# Mutations in a minibinder against a plant C-terminal processing peptidase

The binder covered an exposed β-strand edge, and the helix beside it, on a C-terminal processing peptidase from flowering plants, possibly a single domain of that enzyme.

Target sequence: MDNGTTAVGYLRLKEFNALARKDLAIAIKRLSDMGATYFVLDLRDNLGGLVQAGVEITKLFLDEGSTVISTVGRDSEPQDIVSAGATPLVSAPLIVLVNNKTASASEIVASALHDNCKAVLVGEKTYGKGLIQSVFELSDGSGLVVTVGKYVTKNHTDINGNGIPPDFRNLPAWSDVTQRLSECRRQSSTAMF

Starting binder, 63 residues: QDEEDEEGSLKVIGENREEEEVDEEEVLELLREIFPGFNVKIKKVFKRKEGKDWLLFVIFYLS

A model of the two together, with the target as the first chain:
């Protein structure tokens, strides 16, 4: 029965909406209860949605004290969003599938899991949508879209205009995942720049 | 006592978001495209029915 077979939990999320965190947490628990020990989160063709949902979903996989993402305003210091007071639902590393349609909240999730050495990214470079924009209503009822900030990854790169590059073009063996994440943790311990 | 009665008909509406029937062959084809060169055996497939937050989740064996 366990002759080299691996029970995998696969999750494809098409959008980050107000129910996504709850539905994903339920799905993870059901898959774990059925014996899944490795997870694949498929964010291909996920254009994003609610940033708050993306942040909360990321926290399902992160250790306490991990940085999810930073916001940088025009005239303010960077502000980190940190996973605090929560025990992750999944401690095992995971694979996140991405492509050039993976955008916005999906990029926050992908970068956070990658930069915290919890996931490898497989597929294609993501879209690169990382601006924080506000709409200001003018006196004639029209709207003005103003960029008020941007998202910056834990590793201090801009998402906007760059996207998040994958670790692998094609799905790796789990030993390659483990090796890549061990190297990630080693580099994070020595990289102070 | 421990009375919280604001859950009535909204809970029934919430239950209509439960899993719908899914064609396992379509999911198997998807997984084989994702995991080329691997032996994929589906154990169970789940799919959320509602709206824009389509969520597919599957447990399967990979060898």

The binder's second strand paired with the target backbone from T6 to K14. Its first strand lay against the target helix bearing D23, R30 and M34, and its own helix covered target Y10. All structures and mutational effects described here were computed, not measured. Each design was made from, and compared with, the best so far, called the parent.

## Design 1: E15D+F38Y

E15D+F38Y was annotated as affinity-enhancing in the prediction. Neither loop residue had a steady target contact beforehand. Afterwards, binder D15 grazed target R30 and binder Y38 grazed target L171. Such marginal contacts did little to explain the gain, and neither mutation was tested alone. Both were carried forward.

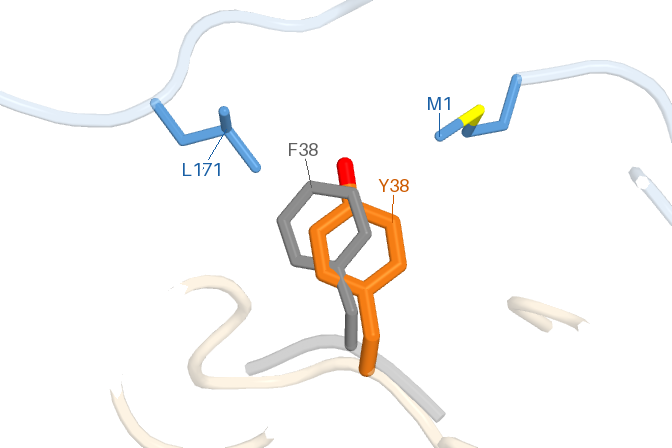
F38Y with target M1 and L171; close-ups show the old side chain in gray, the new in orange and target residues in blue. The close-ups each come from a single predicted structure, whose polar contacts are dashed; the description keeps to bonds found in a majority of the models.

## Design 2: D53S

With D53S introduced, predicted affinity rose sharply. On the second strand, D53 had only brushed target K14, whereas S53 rested against target E15 and hydrogen-bonded to target N17. Binder W54 also gained packing on target R12 and K14, and binder I34 on target R44. Removing a negative charge near E15 probably let this end of the strand settle. D53S was retained.

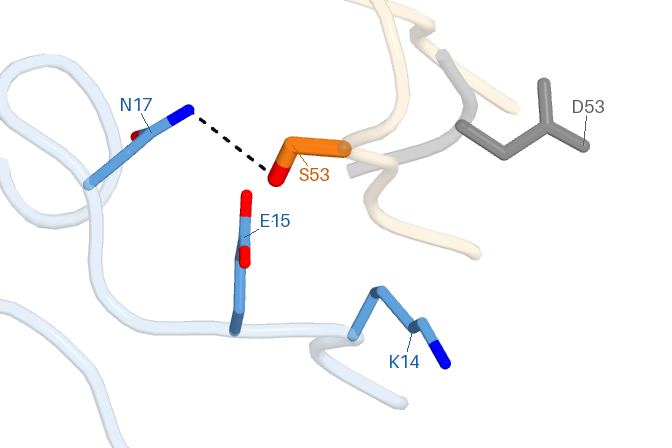
D53S with target K14, E15 and N17, the old binder superimposed on the new pose.

## Design 3: E18D+F57L

Modeling suggested that E18D+F57L greatly loosened binding relative to the parent, and no reliable pose emerged. Loop residue E18 had no steady contact, but F57, on the second strand, had nestled among target L11, A27, R30 and L31. Leucine may have underfilled this largely hydrophobic pocket, although its effect was not isolated. The parent was kept.

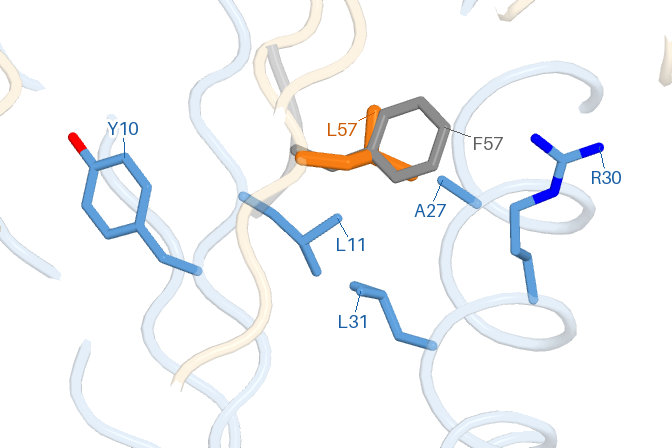
F57L with target Y10, L11, A27, R30 and L31.

## Design 4: F60T+Y61H

The computed annotation for F60T+Y61H was strongly affinity-reducing. F60 had paired with the backbone of target V8 and covered V8 and Y10, while Y61 had rested on target T5 and A7. In the shifted pose, T60 hydrogen-bonded to target T5, H61 merely skimmed target G4, and binder F57 lost part of its packing. The smaller, more polar pair apparently anchored the strand poorly and was dropped.

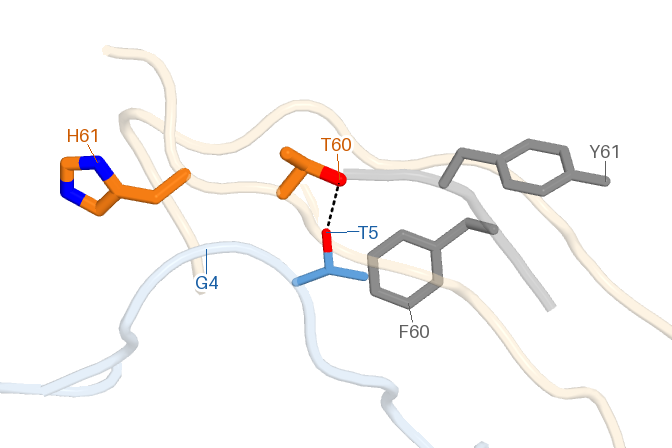
F60T+Y61H with target G4 and T5, the old binder overlaid on the new pose.

## Design 5: L56M

On introducing L56M, expected affinity fell steeply. This second-strand position kept its backbone hydrogen bond to target R12, and methionine added packing on target Y10. However, the pose moved, separating binder W54 from R12 and binder I59 from target G35. The longer side chain may have disturbed the seating of the strand. Leucine was kept.

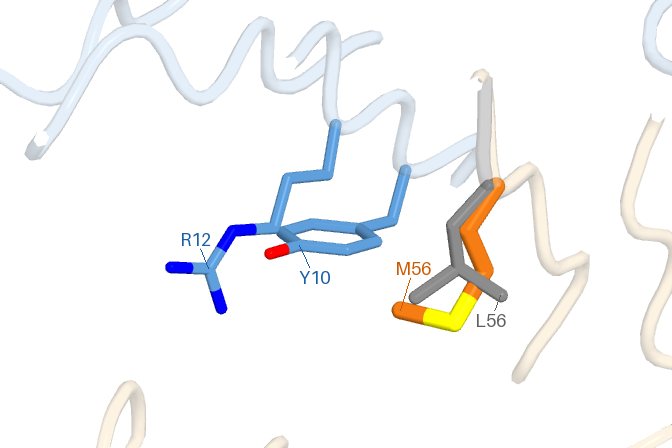
L56M with target Y10 and R12.

## Design 6: F35D+R48F

The modeled complex indicated much looser binding with F35D+R48F. On the first strand, F48 traded arginine's salt bridge with target D23 for packing on D23 and I26. In the loop, D35 still touched target L171, a poor partner for a carboxylate. The binder helix gained contacts with target R12 and R44, but binder I34 left target Y10 and binder S53 left target E15. Either mutation could have been responsible, and neither was retained.

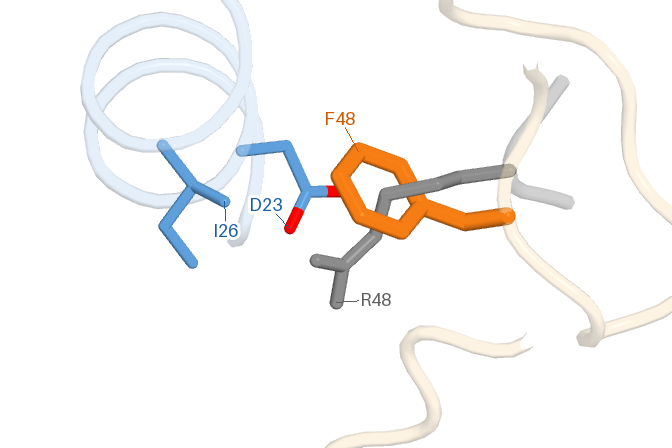
R48F with target D23 and I26.

## Design 7: E18D+W54Y

E18D+W54Y was classed as strongly affinity-reducing in the prediction. Position 18 again made no steady contact. Y54 preserved the backbone bond to target K14, but left tryptophan's place on R12 and K14 for target L13, N17, A20 and D23, hydrogen-bonding to the last. Binder S53 lost both its partners. This rearrangement plausibly cost more than it gained, although E18D could have contributed. Both mutations were discarded.

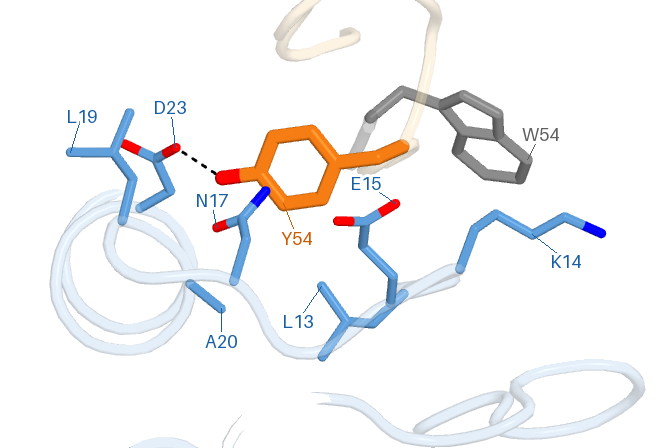
W54Y with target L13, K14, E15, N17, L19, A20 and D23.

## Design 8: V58G

With V58G in place, modeled affinity fell. The backbone hydrogen bond to target Y10 survived, but valine's packing against that tyrosine disappeared. Glycine also favors β-strands less than valine does, so lost contact and added flexibility may both have mattered. The parent stood.

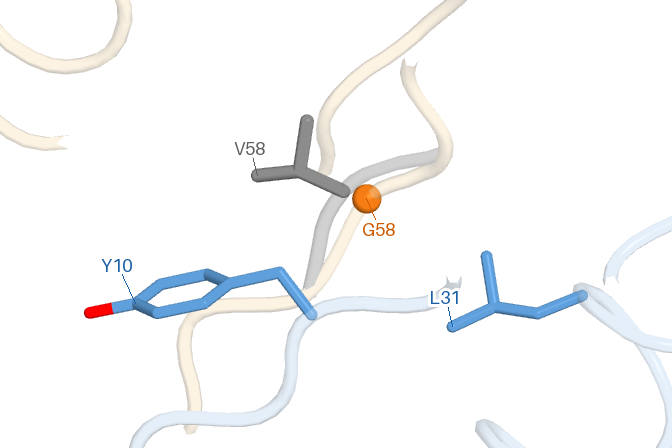
V58G with target Y10 and L31.

## Design 9: F46Y

The model suggested that F46Y left binding essentially unchanged. Like phenylalanine, this first-strand tyrosine lay on target R30 and M34, and it also reached target L31. Binder K43 gained packing on M34, while binder I34 lost target R44. The shared ring seemed sufficient, with the hydroxyl forming no hydrogen bond to the target. F46Y was not adopted.

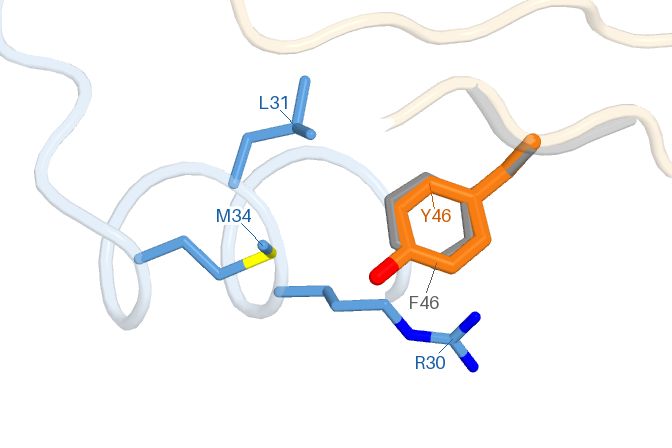
F46Y with target R30, L31 and M34.

## Design 10: K43R+L62Y

The predicted annotation for K43R+L62Y was affinity-reducing. On the first strand, R43 preserved lysine's hydrogen bond to the backbone of target M34. Y62 still packed on target V8 and gained a hydrogen bond to target W174, but lost leucine's backbone pairing with target T6. Neighboring contacts also changed, with binder I59 leaving target G35. Weaker pairing at the strand's end was a possible cause, and the pair was set aside.

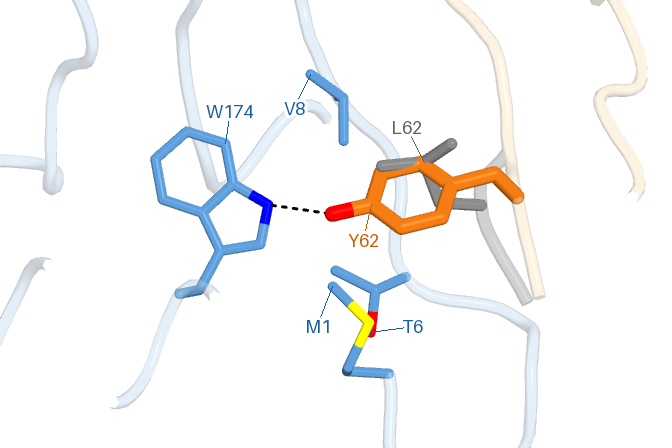
L62Y with target M1, T6, V8 and W174.

## Design 11: E18I+R48Y

With E18I+R48Y introduced, computed affinity rose. I18 made no steady target contact. Y48 gave up the salt bridge to target D23, instead packing on D23 and I26 and hydrogen-bonding to target R30, while binder R17 gained packing on D23. Phenylalanine had packed similarly in design 6 without that hydrogen bond, so the hydroxyl may have helped, but the accompanying mutations differed. Both mutations were carried forward.

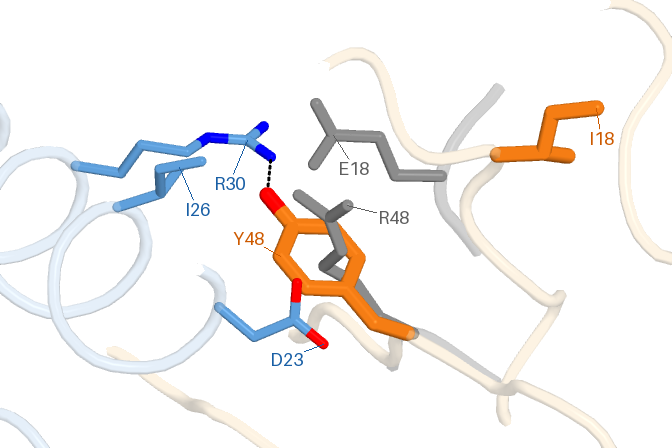
E18I+R48Y with target D23, I26 and R30.

## Design 12: I59Y

The modeled complex suggested that I59Y made little difference to binding. On the second strand, tyrosine maintained contact with target M34, G35 and A36 and exchanged target L31 for A7. It hydrogen-bonded to the M34 backbone as binder K43 ceased to, so the changes may have canceled out. Isoleucine was kept.

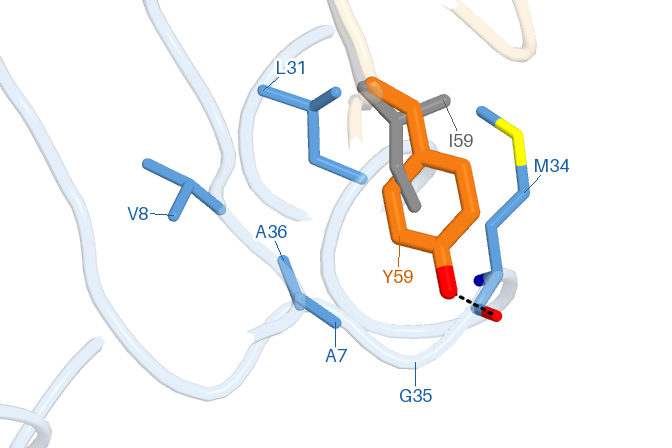
I59Y with target A7, V8, L31, M34, G35 and A36.

## Design 13: L31A+I34Y

L31A+I34Y was annotated as strongly affinity-reducing in the model, which yielded no dependable pose. Both residues of the binder helix had packed on target Y10, and I34 also on target R44 and L97. Shrinking one and enlarging the other probably spoiled this fit, though their effects could not be separated. Neither was kept.

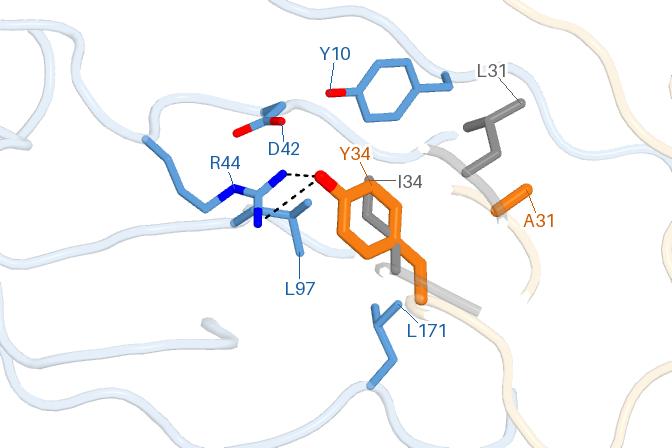
L31A+I34Y with target Y10, D42, R44, L97 and L171.

## Design 14: L30F+F46L

After L30F+F46L was introduced, predicted affinity dropped sharply and the binder could not be placed with confidence. L30, in the binder helix, had contacted target Y10, and F46 had covered target R30 and M34. Crowding near Y10, loss of the ring over M34, or both might have been responsible. The parent remained.

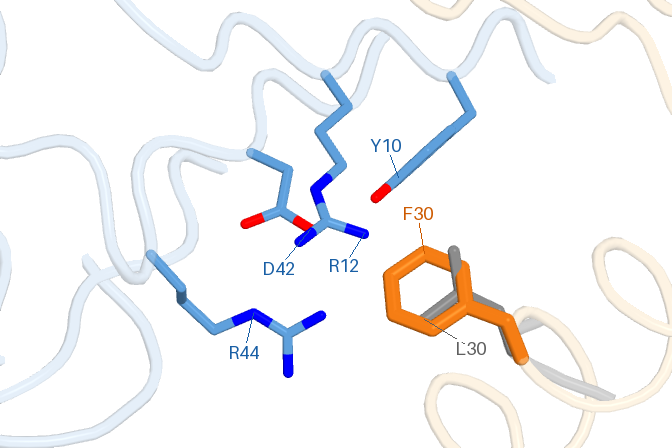
L30F with target Y10, R12, D42 and R44.

## Design 15: K43S+L56D

Modeling indicated that K43S+L56D loosened binding substantially. S43 lost the hydrogen bond to target M34. D56 kept the backbone bond to target R12 and formed a salt bridge with target K14, yet the pose shifted. Despite new contacts from the binder helix, the salt bridges from binder R17 to target D23 and binder E19 to target R30 broke. As with methionine, replacing L56 may have unseated the strand, although K43S was a confounder. The pair was not retained.

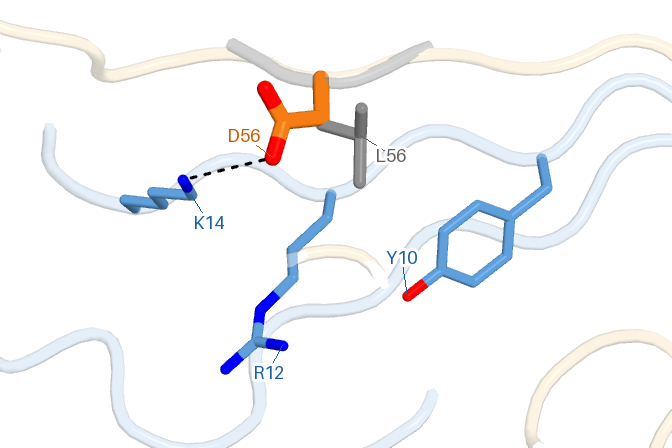
L56D with target Y10, R12 and K14.

## Final design

Design 11, carrying E15D+E18I+F38Y+R48Y+D53S, was the best overall. It had a confidently modeled interface and far stronger predicted binding than the starting binder. In this complex, binder D15 formed a salt bridge with target K22, and binder E50 lay against target L19.

Final sequence: QDEEDEEGSLKVIGDNRIEEEVDEEEVLELLREIFPGYNVKIKKVFKYKEGKSWLLFVIFYLS

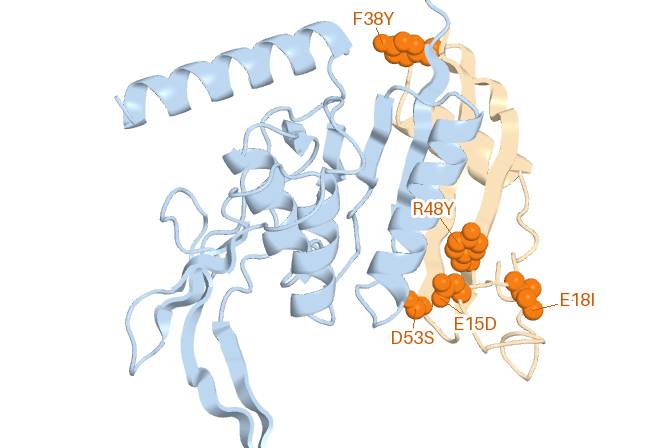
The whole final complex, with the target in pale blue, the binder in pale orange and side chains that differ from the start as orange spheres.

## What the target wanted from a binder

The predictions favored a strand paired with target T6, V8, Y10, R12 and K14 through binder L62, F60, V58, L56 and W54. Its best-supported side-chain preferences, from single mutations, were serine over aspartate at 53, leucine over methionine at 56 and valine over glycine at 58.

Paired mutations more tentatively supported large aromatics at binder 54, 57, 60 and 61, and aliphatic residues at binder 30, 31 and 34 around target Y10. Against the target helix, the favored arrangement had phenylalanine or tyrosine at 46, tyrosine at 48, isoleucine or tyrosine at 59, and salt bridges from binder R17 and E19 to target D23 and R30.

The predictions argued against acidic residues near target E15, against shrinking the side chains that covered hydrophobic surface, and against new contacts made at the cost of strand pairing or the overall pose.